Designing a nanobody against an Acinetobacter protein

The target is an Acinetobacter protein containing a regulator of ribonuclease activity B domain. The site spans strands, neighbouring helices and loops, mixing acidic and hydrophobic side chains.

Target sequence: MQNEIDEASTLNTLNRMSNAGLDLTQPRLFDFQLWLPNQGAAIQISQEVFNMGFKASIYQDDEDRSWTCECSKVIIPSFENVIEIERKLHFLAQSYDGYSDGFGTMG

Starting nanobody: QVQLVESGGGLVQPRGSLRLSCAASGFTFNILGMSWYRQAPGKEREMVSTIRFASGITNYSDSVKGRFTISRDNAKNTVYLHMNSLKPEDTAVYYCNAKALGGNPWGQGTQVTVSS

Co-folded model of the target and the binder:
């Protein structure tokens, strides 16, 4: 199953971060997760996101043996910037039968 | 750091129902999904159900499909396991586990006992 980016969910997440005291007007390291069905897809997409300016790492999920590409970049995490990245990464992941699986930050 | 607290366990009769909760507190912005596991006495801990937060995709072990439902309250950092048609074989300590950046923390567990 593949979903379009849920803009309301993204906005809600960013609002919760702001309400918790994170200053979203400053550069922050954000991590975007991509779900991939196999290792080959994960390797290929990691190279592509590296060329887009992300740091990338891949690993296999212990529960369903799917693959994840963690795409990390320092950004100013406005709604517009985050949603644009989510859409670009989701579109890219779809060419490998994958999808954008959310984002987070360590603070 | 995130802490996970399960609740809702207890003693229930066969064919009964129970709802487990897993509440996340602390810094939660690195959590991308949650899973329920269970461990019966003398057995290995096994996956019961998973939910991925962004996609909403859920998975279930064969032993609980059709009887258990995992759900999330998007307004809270809480995940539920709705358990119906309970059997003695469902007796176990149920644990929640977060899929998070930087680690996969576990809760303390909540006991579910299905017996007459």
């Amino acid at each position: 199953m593949q979903n379009e980016i849920d803009e309301a969910s993204t906005l809600n997440t960013l609002n919760r971060m702001s309400n918790a005291g994170l200053d979203l007007t400053q550069p922050r390291l954000f991590d975007f997760q991509l779900w991939l069905p196999n290792q080959g897809a994960a390797i290929q997409i990691s190279q592509e996101v590296f060329n887009m300016g992300f740091k990338a790492s891949i690993y296999q999920d212990d529960e369903d043996r799917s693959w994840t590409c963690e795409c990390s970049k320092v950004i100013i995490p406005s709604f517009e910037n985050v949603i644009e990245i989510e859409r670009k990464l989701h579109f890219l992941a779809q060419s490998y039968d994958g999808y954008s699986d959310g984002f987070g930050t360590m603070g | 750091q995130v802490q996970l607290v399960e609740s809702g366990g207890g003693l229930v009769q066969p064919r009964g129902s129970l709802r487990l909760s897993c509440a996340a507190s602390g810094f939660t912005f690195n959590i991308l999904g949650m899973s329920w596991y269970r461990q019966a006495p003398g057995k290995e801990r096994e996956m019961v159900s998973t939910i991925r937060f962004a996609s909403g995709i859920t998975n279930y072990s064969d032993s609980v499909k059709g009887r258990f439902t995992i759900s999330r309250d998007n307004a809270k950092n809480t995940v539920y396991l709705h358990m119906n048609s309970l059997k003695p074989e469902d007796t176990a300590v149920y644990y929640c586990n977060a899929k998070a950046l930087g680690g996969n923390p576990w809760g303390q567990g909540t006991q579910v006992t299905v017996s007459s």

All structures and binding outcomes here are model predictions, and experiments might disagree. Numbering runs sequentially along each chain, without an antibody scheme. Each variant changes the incumbent, the best binder so far, beginning with the starting nanobody.

Q: What does L32F, in the CDR1 loop, do?

A: The variant is less likely to bind, by the model. Leucine rested against target Gln33 and Phe103, whereas with phenylalanine the binder cannot be placed reliably. The larger ring may fit poorly in this version of the interface.

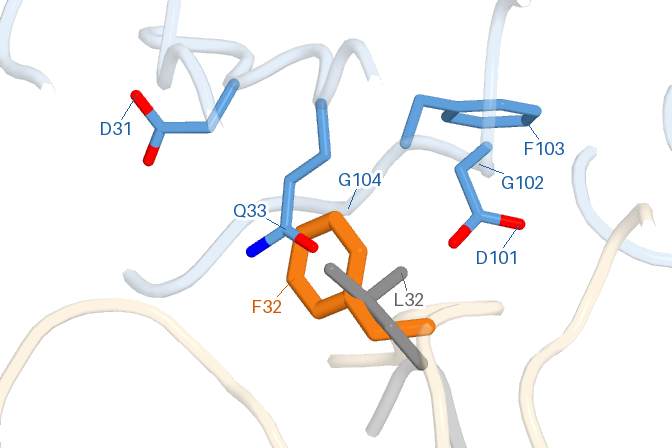
L32F near target Gln33 and Phe103, with the old side chain gray, the new one orange and target residues blue. Dashes in these pictures mark polar contacts in a single prediction; the description keeps to bonds found in a majority of the models.

Q: How does the combination F29R, S35T, R52K and L101N fare?

A: The model finds binding far less likely and settles on no pose. Binder Phe29 lay against target Arg16, Met17 and Ala20, and binder Leu101 against target Asp31 and Gly104, so polar replacements may sacrifice packing. Also at risk are binder Ser35's hydrogen bond to target Glu63 and binder Arg52's salt bridges to target Asp61, Asp64 and Asp101.

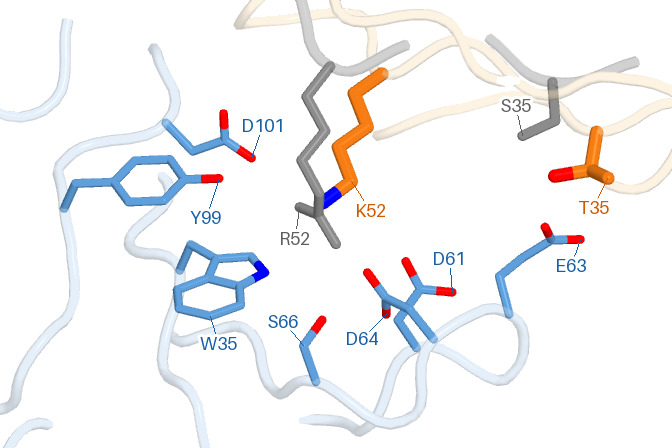
R52K and S35T near target Asp61, Glu63, Asp64 and Asp101.

Q: What about F27L, F29L, S35D and S55D?

A: Predicted binding is far less likely, with no dependable pose. CDR1 loses two rings that touched target residues including Met17 and Leu22. Aspartates replace serines beside target Glu63 and Tyr99, plausibly bringing repulsion on this acidic surface.

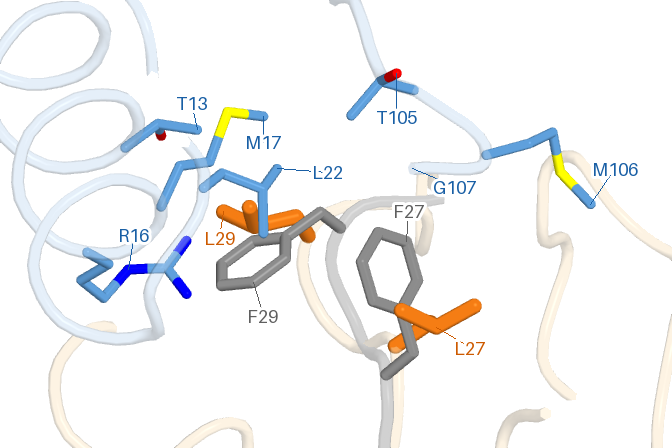
F29L and F27L laid onto the earlier pose, near target Met17, Leu22 and Met106.

Q: What follows from L32W, A54N, S55A and L101Y?

A: By the model, this variant is less likely to bind. The tryptophan and asparagine hydrogen-bond to the backbone of target Phe103 and Ser100 respectively, and the tyrosine reaches target Thr105 and Met106. However, the pose shifts, binder residue 55 leaves target Tyr99, and binder Phe29 loses its backbone bond to target Thr105. These losses may outweigh the gains.

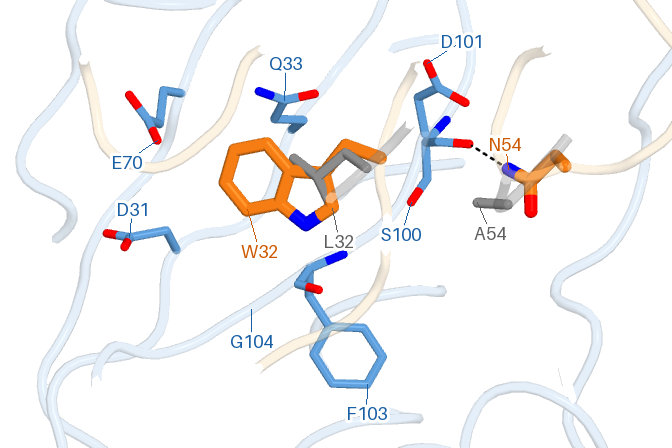
L32W and A54N near target Gln33, Ser100 and Phe103.

Q: How do F29I, N30T, R52V and I57V affect the design?

A: They make binding far less likely in the model, which cannot position the binder confidently. Valine cannot form binder Arg52's salt bridges. The other changes alter side chains that met target Met17, Met106 and Tyr99, so the blame cannot be assigned.

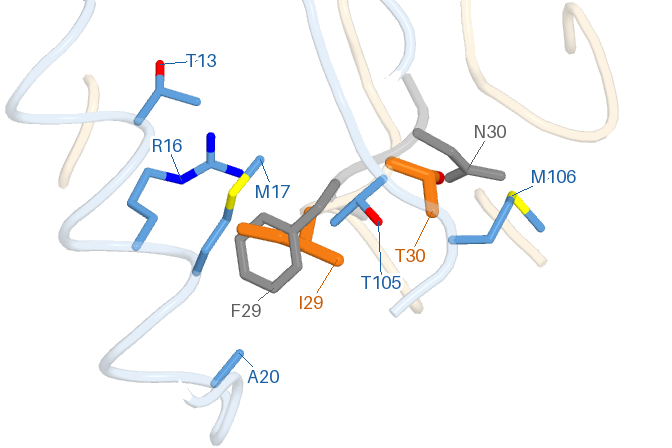
F29I and N30T near target Arg16, Met17 and Met106.

Q: And N30E, R52T, S55M and L101T?

A: Binding is again predicted to be far less likely, and the pose is uncertain. Removing arginine and adding glutamate probably weakens attraction to the acidic site, while threonine offers target Asp31 and Gly104 less packing surface than leucine.

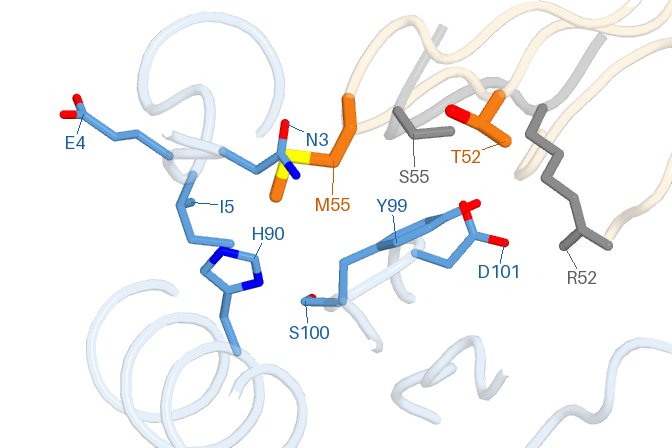
R52T and S55M near target His90, Tyr99 and Asp101.

Q: What does A54V, in CDR2, do?

A: This variant is far more likely to bind, by the model, and becomes the incumbent. Alanine touched target Asp101, and the branched valine also reaches target Tyr99, perhaps filling spare room. The pose shifts too: binder Phe27 leaves target Leu22, Thr105 and Met106 for Arg16, and binder Phe29 gains a backbone hydrogen bond with that arginine.

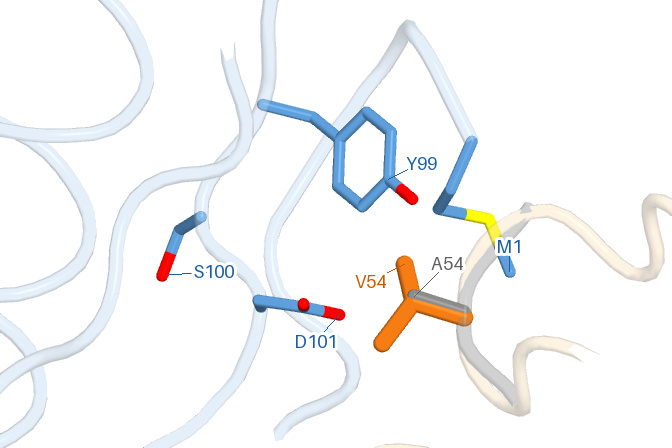
A54V near target Tyr99 and Asp101, with the old binder laid onto the new pose.

Q: What happens with N30Y, V54W, K99F and G102W?

A: The model rates binding far less likely and offers no trustworthy pose. Binder Lys99, in CDR3, gives up salt bridges to target Asp61 and Glu63. Large rings may also crowd the interface, notably where binder Asn30 hydrogen-bonded to target Thr13 and Phe103.

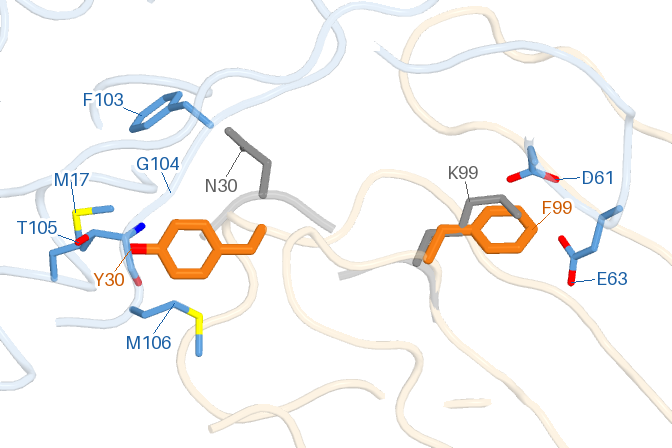
N30Y and K99F laid onto the earlier pose, near target Asp61, Glu63 and Phe103.

Q: How does F29Y fare alone?

A: It leaves the design less likely to bind, by the model. The backbone hydrogen bond with target Arg16 disappears, and the tyrosine only grazes target Thr13, Arg16, Thr105 and Met106. Neighbouring binder Asn30 loses its backbone pairing with target Phe103, suggesting that CDR1 sits less well in this setting.

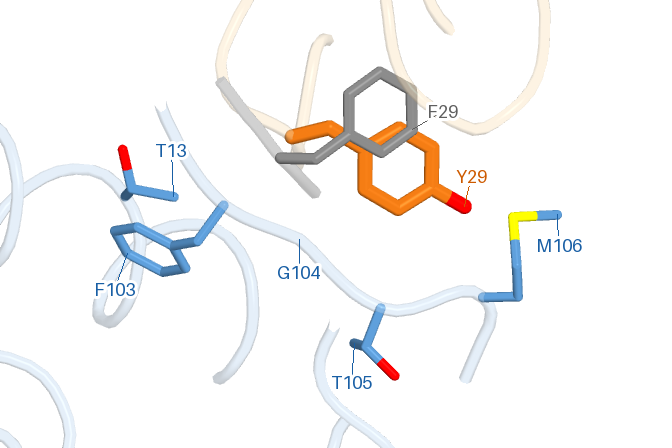
F29Y near target Thr13, Thr105 and Met106.

Q: What if F29Y comes with M34I, S55F and L101P?

A: Modelled binding becomes far less likely, without a clear pose. Binder Leu101 had covered target Asp31, Gly104, Thr105 and Met106. Proline is shorter and constrains the backbone, so it may distort CDR3, although it is not tested alone.

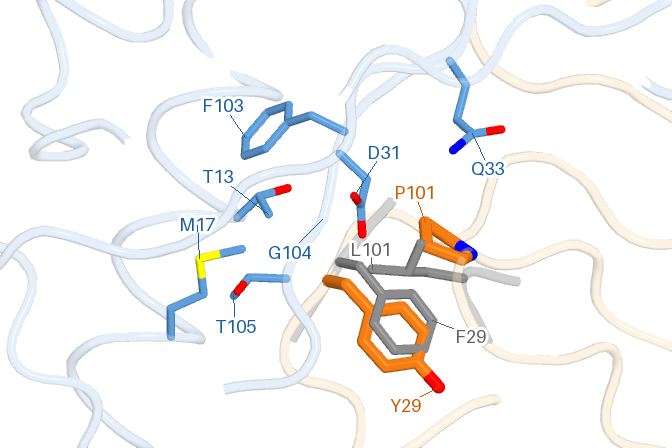
F29Y and L101P near target Met17, Asp31 and Gly104.

Q: What if F29Y comes with L32F, M34I and S55F?

A: The model judges this variant far more likely to bind, and all four changes join A54V in the new incumbent. In a shifted pose, binder Tyr29 nestles against target Arg16, Met17 and Leu22, and binder Phe32 against target Gln33, Gly102 and Phe103. Binder Phe55 reaches target Glu4, His90 and Tyr99, where serine met only Tyr99. Binder Ile34 makes no lasting target contact.

L32F and F29Y each hurt when tried singly, so their effect appears to depend on their neighbours and the pose.

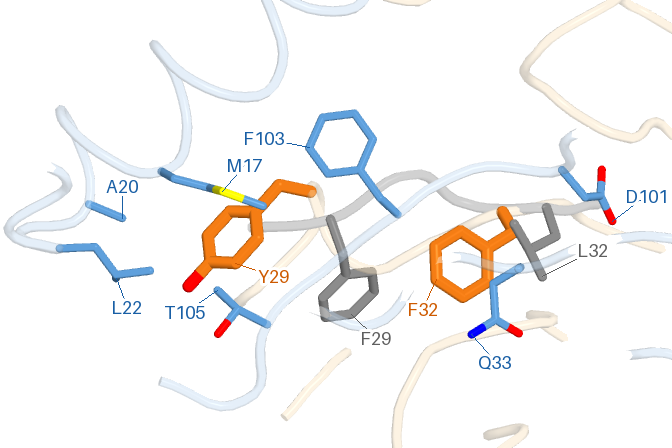
F29Y and L32F near target Met17, Leu22, Gln33 and Phe103.

Q: What comes of T50K, R52K, F55T and K99Y?

A: Binding is far less likely, by the model, even though binder Lys50 forms salt bridges with target Asp61 and Asp64. Binder residue 52 loses target Trp35 and Asp61, residue 55 loses target Glu4 and His90, and residue 99 loses its salt bridges. The added charge seems unable to compensate.

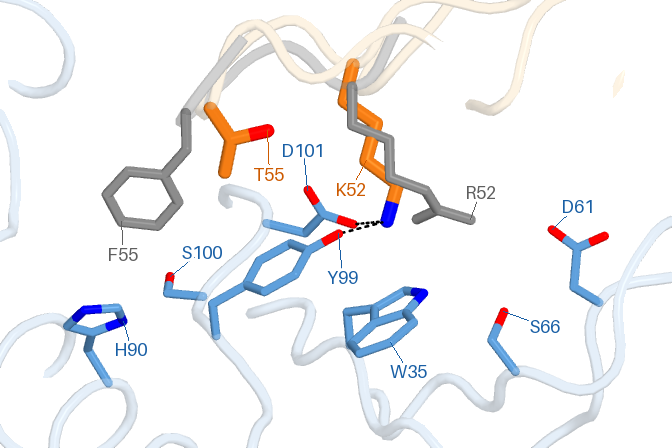
R52K and F55T near target Trp35, Asp61, His90 and Tyr99.

Q: How about Y29A, N30D, V54L and F55L?

A: The variant is computed to be less likely to bind. Both leucines pack widely, reaching target Ile5 among others. But binder residue 29 loses target Leu22, and binder Ser35 and Tyr37 lose their hydrogen bonds to target Glu63. Extra packing in CDR2 apparently does not repay those losses.

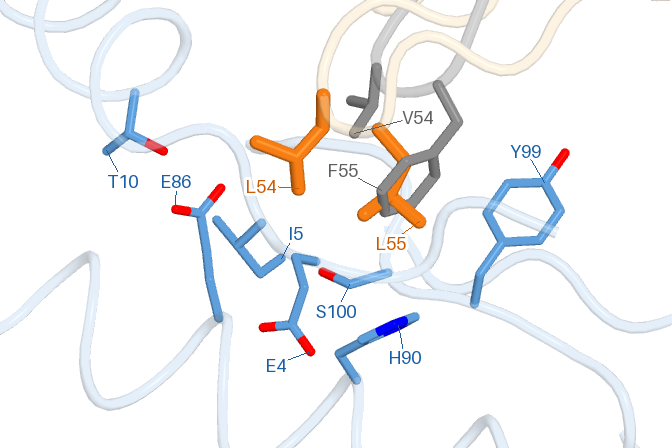
F55L and V54L near target Ile5, Glu86, His90 and Tyr99.

Q: What do T50I, V54P, F55M and K99T do?

A: They leave binding far less likely in the model, with no convincing placement. Threonine cannot keep lysine's salt bridges to target Asp61 and Glu63. Proline may also bend CDR2 just as that loop loses its ring beside target His90.

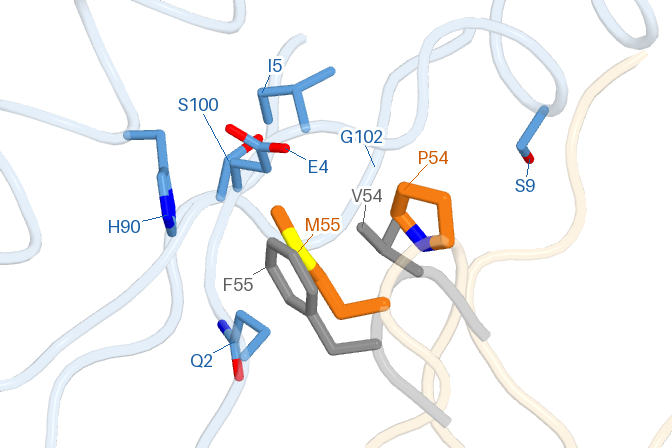
F55M and V54P near target Glu4, Ile5 and His90.

Q: What is the effect of N30H, F32Y, T50N and F55T?

A: By the model, the design is far less likely to bind. The tyrosine and asparagine gain hydrogen bonds to target Tyr59 and Glu63 respectively. Yet the pose moves, binder Tyr29 leaves target Arg16, Met17 and Leu22, and binder Thr55 retains only target Tyr99. Lost aromatic packing is a plausible cause.

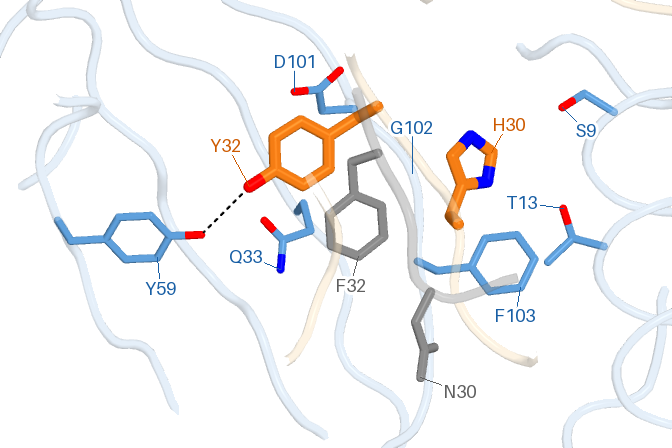
N30H and F32Y near target Gln33, Tyr59 and Phe103.

Q: What does F55A do by itself?

A: It makes predicted binding less likely. Alanine gains a backbone hydrogen bond with target Asp101 but loses the ring's contacts with target Glu4, His90 and Tyr99. Since the change is isolated, it suggests that this packing contributes.

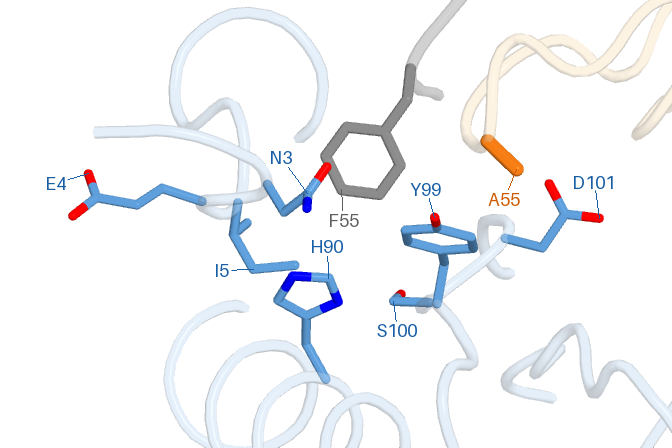
F55A near target Glu4, His90, Tyr99 and Asp101.

The best design overall carries F29Y, L32F, M34I, A54V and S55F. The model places it confidently and finds it far more likely to bind than the starting nanobody.

Final sequence: QVQLVESGGGLVQPRGSLRLSCAASGFTYNIFGISWYRQAPGKEREMVSTIRFVFGITNYSDSVKGRFTISRDNAKNTVYLHMNSLKPEDTAVYYCNAKALGGNPWGQGTQVTVSS

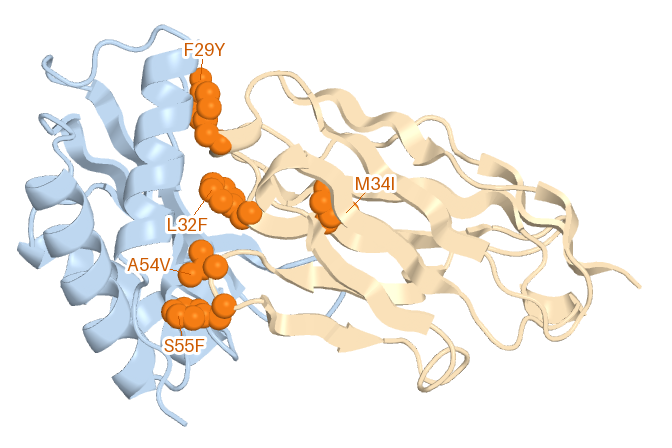
The final complex, with the target pale blue, the binder pale orange and side chains that differ from the start as orange spheres.

The predictions favor a compact hydrophobic valine at binder position 54, against target Asp101, and an aromatic ring at 55, against target Glu4, His90 and Tyr99. Single changes support both. In CDR1 they favor Tyr29 by target Met17 and Leu22, and Phe32 by target Phe103, though only as part of a combination.

Around this packing, they favor keeping binder Arg52 and Lys99 as positive partners for target Asp61, Glu63 and Asp101, the hydroxyls of binder Ser35 and Tyr37 on target Glu63, and the hydrophobic binder Leu101 over target Gly104 to Met106. That evidence comes from contacts and grouped changes, so it is less direct. On the same footing, the predictions argue against removing those positive charges, adding acidic side chains, putting proline in the contact loops, or trading aromatic packing for scattered hydrogen bonds.